# Mutations in a nanobody designed against a SUI1 domain-containing protein

The target is a bacterial SUI1 domain-containing protein.

Target sequence: MAPGEDSKTVWSSESGDLRKQSQAPVNTRPLPPRQQTAYLHRDKSGRGGKVVTLVRNLVLTDEDLKSLAKTLKQACGSGGTVREDAIEIQGEQRERVAEVLRKLGYKVKIAGG

Starting nanobody, numbered sequentially along the chain: QVQLQESGGGLVQAGGSLRLSCTASGRTSGIIAMGWFRQAPGKEREFVATVLWYNGSTDYADSVKGRFTISRDNAKNTVYLQMNSLKPEDTAVYYCAAEDLFGGPRRGGPDYWGQGTQVTVSS

Predicted structure:
């Protein structure tokens, strides 16, 4: 059984402060999870529109984005797609997506708060 | 349930090397990350290294970068921690840990832990 829960036992290093601006290079290489922050927001498209959860601001290759999207769709039990540099998950799934991304070591900001 | 079993700990002189192994068994199909934490006497448990299942990405605590390397064996649900250039301050119990896709929302820690293996680095 794991020892008690503690913020210092999370997968990422302690250097991940959400107030920090990203210092990572743009567009050259994928970044490790602790060096990037996923931005999650709700989007309601079109008349009578469907709600989607968008995951933005990740610095990953196209292949990695598609693989991560598969993991997130599985976690949410819903459909989704990758468009250019964002992952879309059907429905209001921001909390579940945040939970999974944090388990993978990513920092997460839920936008629109 | 997932069970994690570490091996490879022991006593080594400063400057030496050890390789830790951790094998996951049980319901392993939901594993999305595995890694290592350590706890030195009188200190809190701290992150050491992790590897993600979906893309193989690795991450390390600053204190071990360049000296430790985490890797995985896709066929065996096993991760390794190669520890080189060991220092007395690396002395700790090293714990394997895993995150599971369906392990539920938990704050502050991985879903599964091993029992730990002692690493002692003498000067």
């Amino acid at each position: 059984m794991a020892p008690g829960e503690d913020s210092k036992t999370v997968w990422s290093s302690e250097s991940g402060d959400l107030r920090k601006q990203s210092q990572a290079p743009v567009n050259t290489r994928p970044l490790p999870p602790r060096q990037q922050t996923a931005y999650l927001h709700r989007d309601k498209s079109g008349r009578g529109g469907k709600v989607v959860t968008l995951v933005r601001n990740l610095v990953l290759t196209d292949e990695d984005l598609k693989s991560l999207a598969k993991t997130l769709k599985q976690a949410c039990g819903s459909g989704g797609t990758v468009r250019e540099d964002a992952i879309e998950i059907q429905g209001e799934q921001r909390e579940r997506v945040a939970e999974v991304l944090r388990k993978l070591g990513y920092k997460v900001k839920i936008a629109g708060g | 349930q997932v069970q994690l079993q570490e091996s490879g700990g022991g006593l080594v002189q400063a400057g030496g090397s050890l390789r830790l192994s951790c094998t996951a068994s049980g319901r392993t199909s939901g594993i999305i990350a595995m890694g290592w934490f350590r706890q030195a006497p009188g200190k809190e448990r701290e992150f050491v290294a992790t590897v993600l299942w979906y893309n193989g990405s690795t991450d390390y605590a600053d204190s071990v970068k360049g000296r430790f390397t985490i890797s995985r064996d896709n066929a065996k649900n096993t991760v390794y921690l190669q520890m080189n250039s060991l220092k007395p301050e690396d002395t700790a119990v090293y714990y394997c840990a895993a995150e599971d896709l369906f392990g539920g929302p938990r704050r502050g820690g991985p879903d599964y832990w091993g029992q730990g293996t002692q690493v002692t680095v003498s000067s």

All structures and binding effects described here are computed predictions, and none is an experimental measurement.

1. The first variant puts I32F+L52Q+Y54Q+P110M into the starting nanobody. Binder I32 rests on target K103 and L104, L52 on target L104, and P110 on target W11. Binder Y54 lies against target D64, S67 and L68 and hydrogen-bonds to Y106. With these mutations in place, the nanobody is predicted to bind far worse, and no reliable complex emerges. Putting glutamines against a largely hydrophobic surface is a plausible cause, though the effects cannot be separated.

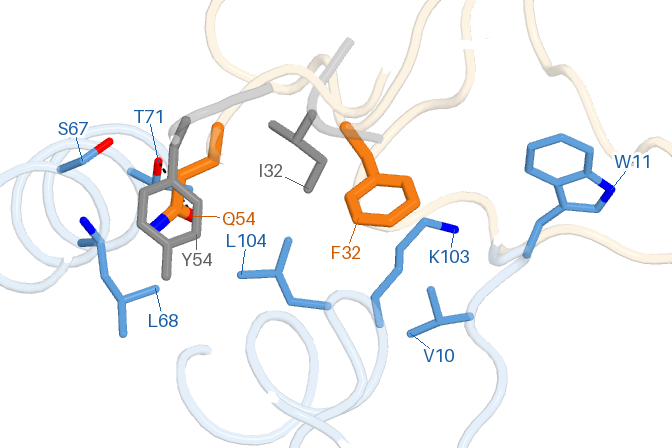
Binder Y54Q and I32F near target W11, L68, K103 and L104, with old side chains gray, new ones orange and target residues blue. Dashes in these pictures mark polar contacts in a single prediction; only those that persist from model to model count as bonds in the text.

2. Also made from the starting design, D59G+F102K+G104N+R107K replaces binder D59, which forms a salt bridge with target R34, and three CDR3 residues. Of these, F102 grazes target Q74, A75 and R96, G104 target E99, and R107 target E5. The combination is expected to weaken the complex greatly, and the nanobody has no clear placement. Glycine cannot keep the salt bridge, and the other mutations may disturb the shape of CDR3.

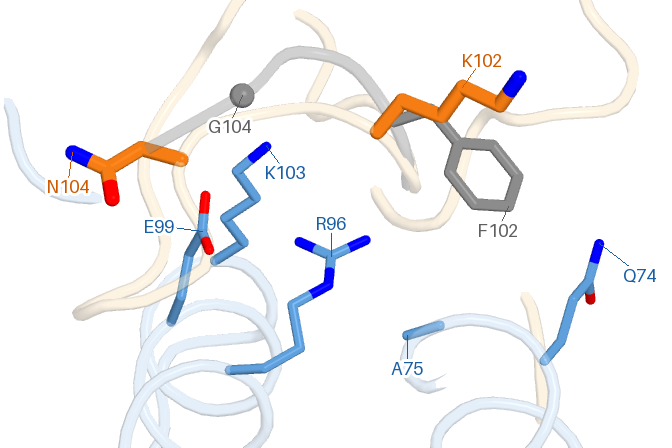
Binder F102K and G104N, overlaid on the starting pose, near target Q74, R96 and E99.

3. L101P changes a CDR3 leucine that sits against target Q74, A75 and V100 while its backbone hydrogen-bonds to target R96. All told, this variant is predicted to bind much more weakly than the starting design. Its contacts are uncertain, but proline probably both shortens the hydrophobic reach and restricts a backbone that takes part in the interface.

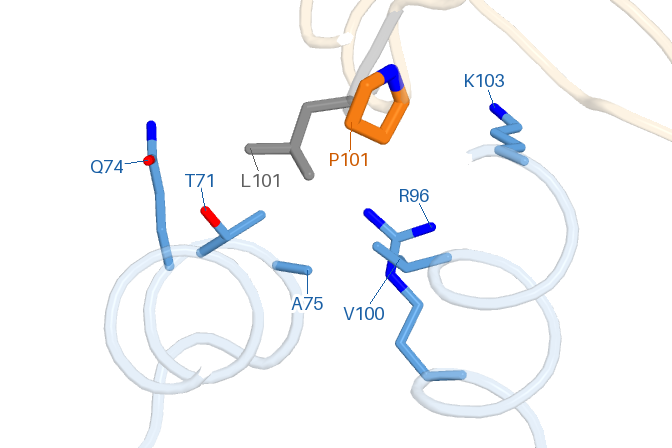
Binder L101P, overlaid on the starting pose, beside target Q74, A75, R96 and V100.

4. Y54F+E99L+L101I+R107P revisits binder Y54, L101 and R107, and also changes binder E99, which touches target W11 and K103 and hydrogen-bonds to the tryptophan. Set against the starting design, this variant is a stronger predicted binder, and it becomes the current lead. F54 gives up the hydrogen bond to target Y106 and lies against L60, D64, S67 and L68. L99 still touches target W11 and K103, I101 meets target T71, A75 and V100 while keeping the bond to R96, and P107 makes no lasting contact. Elsewhere, the binder's S29 backbone bonds to target Q74, A33 meets target W11, and F47 reaches target S13. Less polar side chains at 54 and 99 may suit their nonpolar neighbors better, but no single mutation can take the credit.

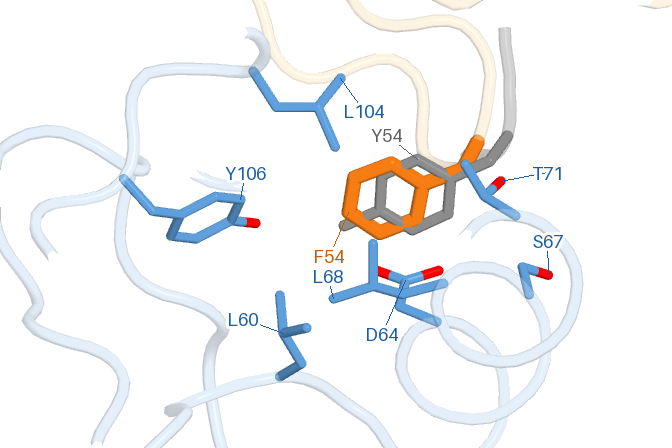
Binder Y54F among target L60, D64, S67, L68 and Y106.

5. F54Q replaces the binder ring that lies against target L60, D64, S67 and L68. The resulting nanobody is modelled as a far looser binder than the current lead, with no dependable docking. Glutamine is flexible and polar, so it presumably cannot supply the broad nonpolar face that phenylalanine offers the target leucines.

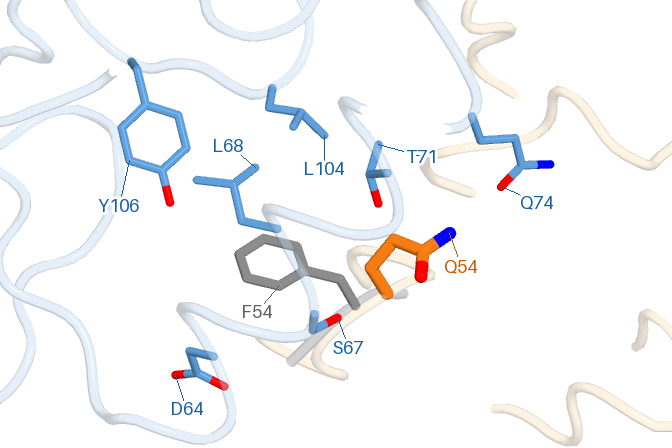
Binder F54Q beside target D64, S67, L68 and Y106.

6. L52M alters a CDR2 leucine that only brushes target P33 and L104 in the current lead. Once it is introduced, the predicted interaction weakens sharply, leaving no well-defined complex. Such light contacts do not explain so large a loss. The branched leucine may help hold neighboring binder residues in place.

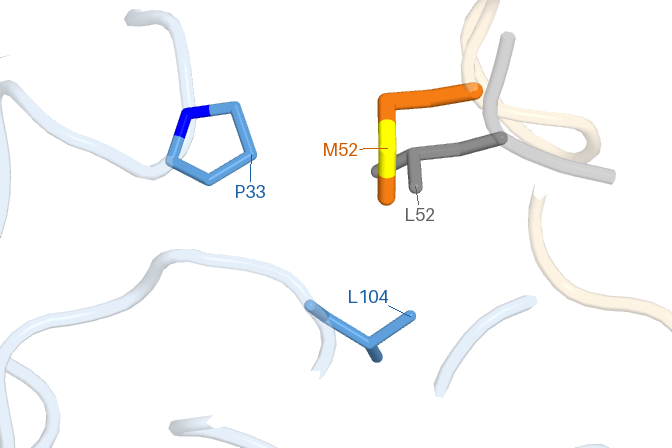
Binder L52M with target P33 and L104.

7. I101P replaces the binder isoleucine that touches target T71, A75 and V100 and bonds through its backbone to R96. With proline in place, the nanobody is predicted to bind far worse than the current lead and cannot be placed reliably. This repeats variant 3 in a different background, supporting the idea that proline distorts the loop or leaves the patch underfilled.

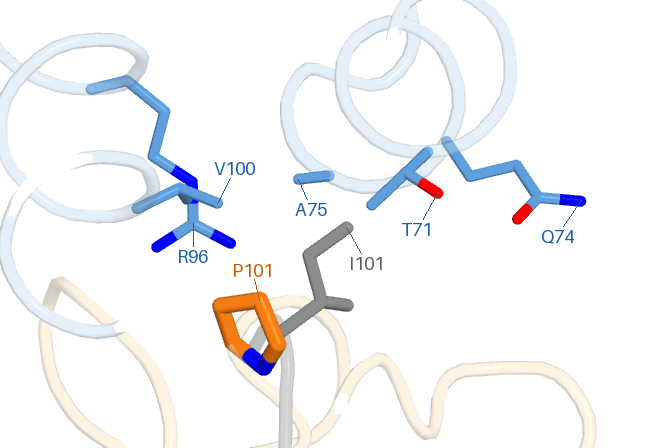
Binder I101P near target T71, A75, R96 and V100.

8. I101R puts arginine at the same binder position, facing target T71, A75 and V100. This is expected to weaken the complex severely, and no convincing arrangement appears. Arginine lacks proline's backbone restriction, so the side chain itself seems to matter: a long, charged one probably fits poorly on a small nonpolar patch near the positive target R96.

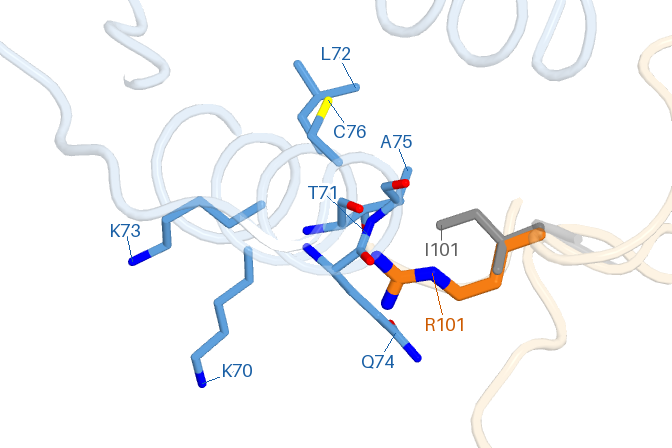
Binder I101R, overlaid on the current lead's pose, along target T71, Q74 and A75.

9. N55T+D59E+A98Y+L99I spans CDR2 and CDR3. Binder N55 touches target D64, D59 hydrogen-bonds to target S13 and pairs with R34, A98 grazes target W11, and L99 rests on target W11 and K103. All told, the variant is computed to bind more weakly than the current lead, and it docks differently. T55 touches target E63 and bonds to D64, while E59 keeps the salt bridge and spreads over target P32, P33 and R34. Y98 finds no steady partner, and I99 meets target K103 and L104. The new contacts may not repay those these positions lose with target W11 and S13, though the altered pose obscures the cause.

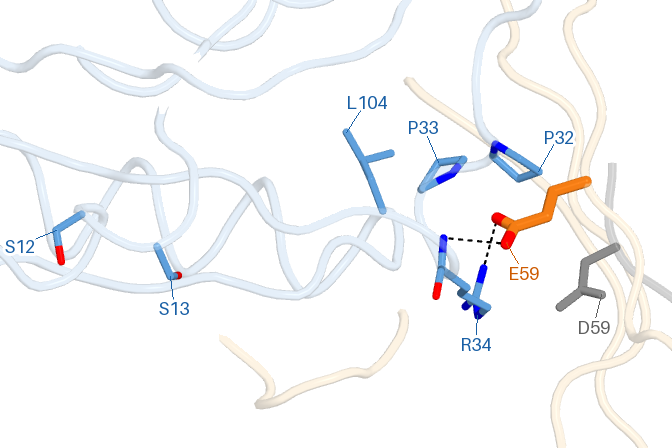
Binder D59E near target S13, P32, P33 and R34.

10. I32L+F54H+L99A+G108P touches all three binder loops. I32 contacts target K103 and L104, F54 the patch around target L68, and L99 target W11 and K103, while G108 shares a backbone hydrogen bond with target W11. Set against the current lead, this variant is a much weaker predicted binder, without a trustworthy pose. Histidine's polarity, alanine's small size and proline's rigid backbone could each contribute.

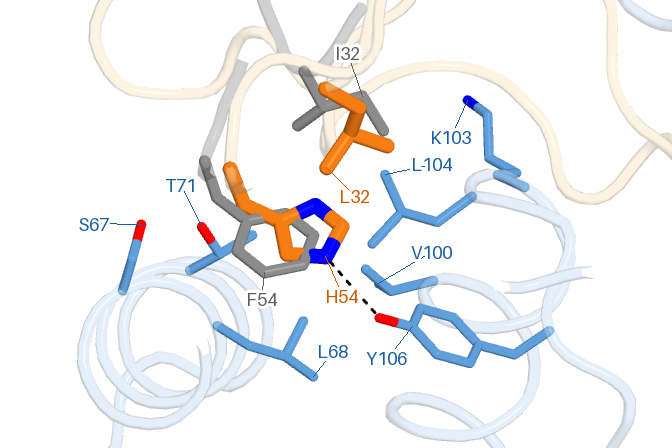
Binder F54H and I32L with target L68, K103, L104 and Y106.

11. D111E lengthens, by one methylene, the binder side chain that forms a salt bridge with target K103. The result is predicted to be a looser binder than the current lead. E111 keeps the salt bridge, while elsewhere binder D59 loses a hydrogen bond to target S13. The local contacts do not explain the loss, although accommodating the longer side chain may shift the nanobody a little.

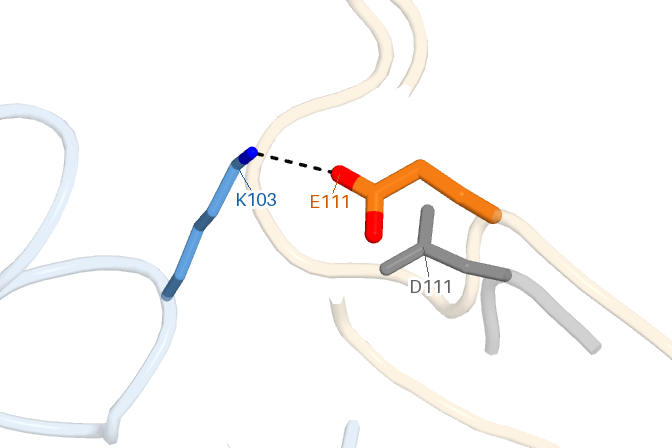
Binder D111E beside target K103.

12. In F54L+N55Y+D100R+R106N, the binder residues replaced are F54 on the patch around target L68, N55 against target D64, D100 with its backbone bonded to target K103, and R106, which has no regular partner. The set is expected to weaken the complex greatly, and its geometry is unresolved. Losing the ring at 54 and bringing a positive charge near target K103 are both reasonable suspects.

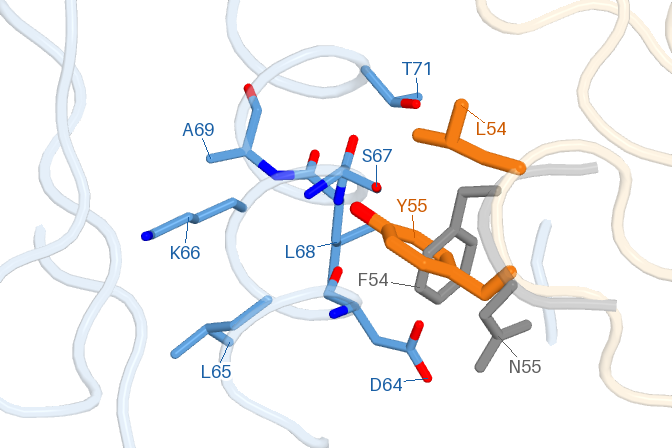
Binder F54L and N55Y, overlaid on the current lead's pose, along target D64, S67 and L68.

13. A33W enlarges a CDR1 alanine that sits directly against target W11. With tryptophan in place, the nanobody is predicted to bind far worse, and no credible complex forms. Target W11 is already surrounded by binder side chains, so a second indole probably takes up the room it needs.

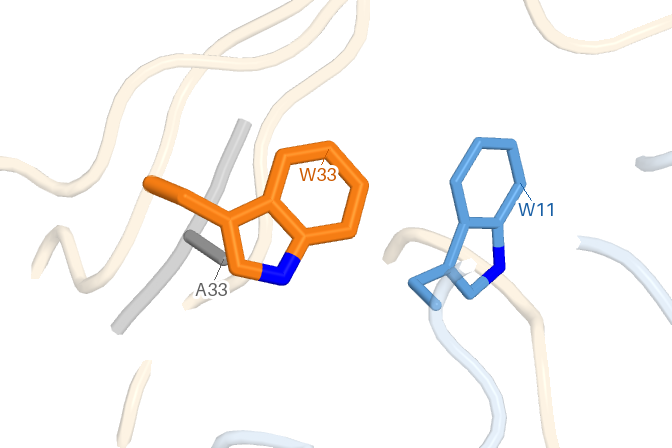
Binder A33W with target W11.

14. M34K+L52A+N55K+L99D changes binder M34, which skims target W11, and L52, which skims target P33 and L104, along with N55 on target D64 and L99 on target W11 and K103. These mutations are expected to weaken the complex drastically, and the new contacts cannot be assigned. Residue 34 usually points into a nanobody's core, where lysine could disturb the fold. Aspartate at 99 also offers target W11 less packing surface than leucine or the original glutamate, though neither explanation is tested alone.

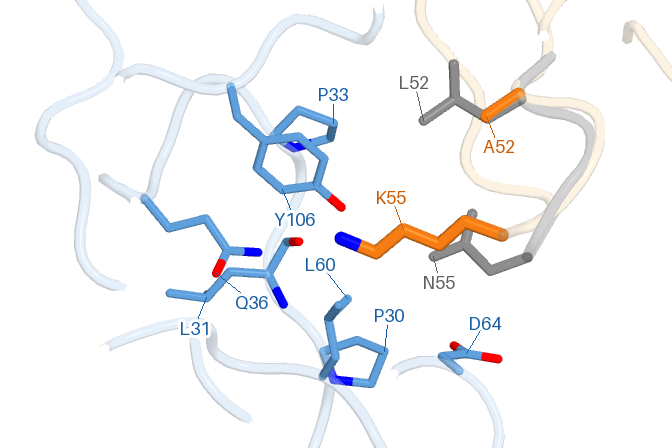
Binder N55K and L52A, overlaid on the current lead's pose, near target P33, L60 and D64.

15. F54I exchanges the binder ring on target L60, D64, S67 and L68 for a branched aliphatic side chain. All told, the variant is predicted to bind far more weakly than the current lead, with no settled pose. Hydrophobicity alone therefore seems insufficient. Taken with F54Q, this suggests that the site needs the size and flat face shared by phenylalanine and tyrosine.

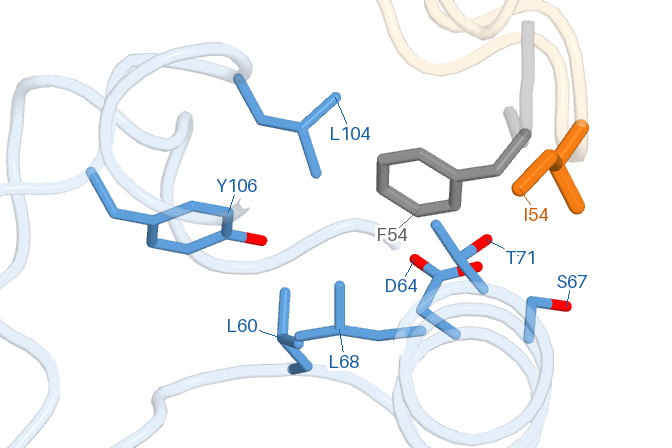
Binder F54I among target L60, D64, S67 and L68.

16. G30H adds a side chain at a CDR1 position in faint contact with target Q74. Set against the current lead, this variant is a roughly equivalent predicted binder and is not carried forward. H30 still only grazes target Q74, while binder S29 loses its backbone bond to that residue and D59 gains packing against target R34. The position is probably peripheral enough to accept histidine without profiting from it.

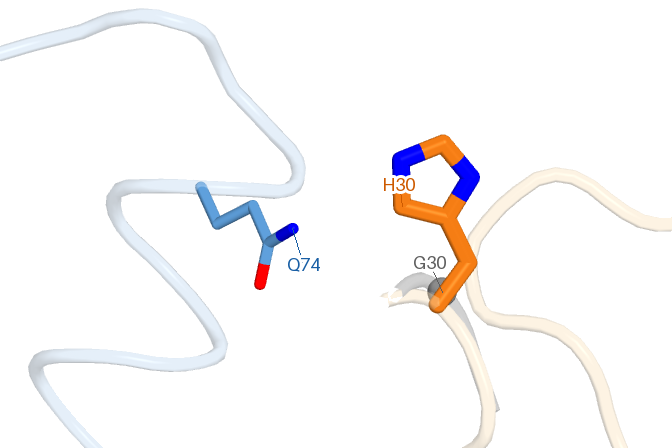
Binder G30H beside target Q74.

17. S57Y replaces a CDR2 serine that just reaches target P33. The resulting nanobody is modelled as a tighter binder than the current lead and takes its place. Y57 lies against target P32 and P33, and binder S29 gains a further hydrogen bond to target Q74. Aromatic rings pair well with proline rings, so tyrosine likely helps by covering a surface that serine is too small to use.

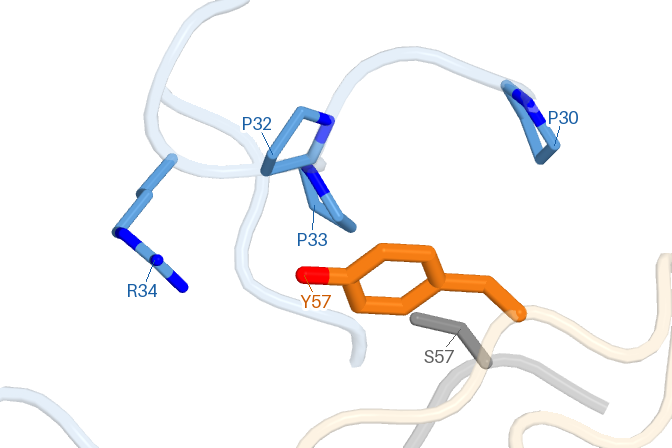
Binder S57Y with target P30, P32, P33 and R34.

18. I101L+F102Y+G103R+G108A is confined to CDR3. In the current lead, binder I101 touches target Q74 and A75 and bonds through its backbone to R96. F102 lightly contacts target Q74 and R96, G103 target K103, and G108 target T9 to W11. Once the mutations are introduced, the predicted interaction weakens. L101 keeps its predecessor's contacts and adds target T71 and V100, and Y102 bonds to target Q74, but R103 only grazes target E99 and K103, and A108 has no stable contact. Binder S29 and D59 lose hydrogen bonds to target Q74 and S13, respectively. Replacing two glycines may strain the loop enough to outweigh the added contacts.

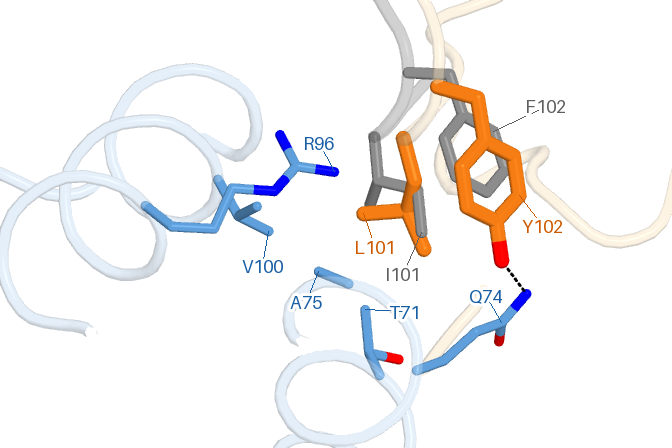
Binder I101L and F102Y near target T71, Q74, A75, R96 and V100.

The best design overall is variant 17, which carries Y54F+S57Y+E99L+L101I+R107P. It is predicted to bind far better than the starting nanobody, and its interface is modelled with confidence.

Final sequence: QVQLQESGGGLVQAGGSLRLSCTASGRTSGIIAMGWFRQAPGKEREFVATVLWFNGYTDYADSVKGRFTISRDNAKNTVYLQMNSLKPEDTAVYYCAALDIFGGPRPGGPDYWGQGTQVTVSS

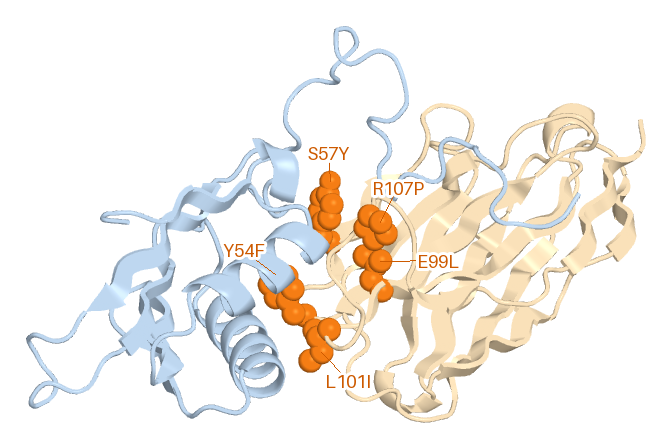
The whole final complex, with the target pale blue, the binder pale orange and side chains that differ from the start as orange spheres.

The predictions favor a binder that builds a largely nonpolar pocket around W11, on a target loop. Binder A33, F37, F47, T50, A97, L99 and P110 line it, and W113 touches the nearby target T9, so the framework takes part alongside the CDRs. Position 33 appears to need a small side chain. Leucine suits 99, although it arrives together with other mutations.

On the target's helices, the predictions favor a phenyl ring at binder 54, against the patch around target L68, and a medium aliphatic residue such as isoleucine at 101, beside target A75 with its backbone bonded to R96. Binder I32 covers target K103 and L104. Tyrosine at 57, on the target's P32 and P33 loop, is the one gain traceable to a single mutation. Polar contacts complete the interface: binder D59 with target S13 and R34, S29 with target Q74, and both D111 and the D100 backbone with target K103.

The changes to avoid, by these predictions, are tryptophan at binder 33, glutamine or isoleucine at 54, and proline or arginine at 101. Even the conservative L52M and D111E lower predicted binding, so leucine at 52 and aspartate at 111 are worth keeping, since this target seems to care about side-chain shape and length as well as chemical class.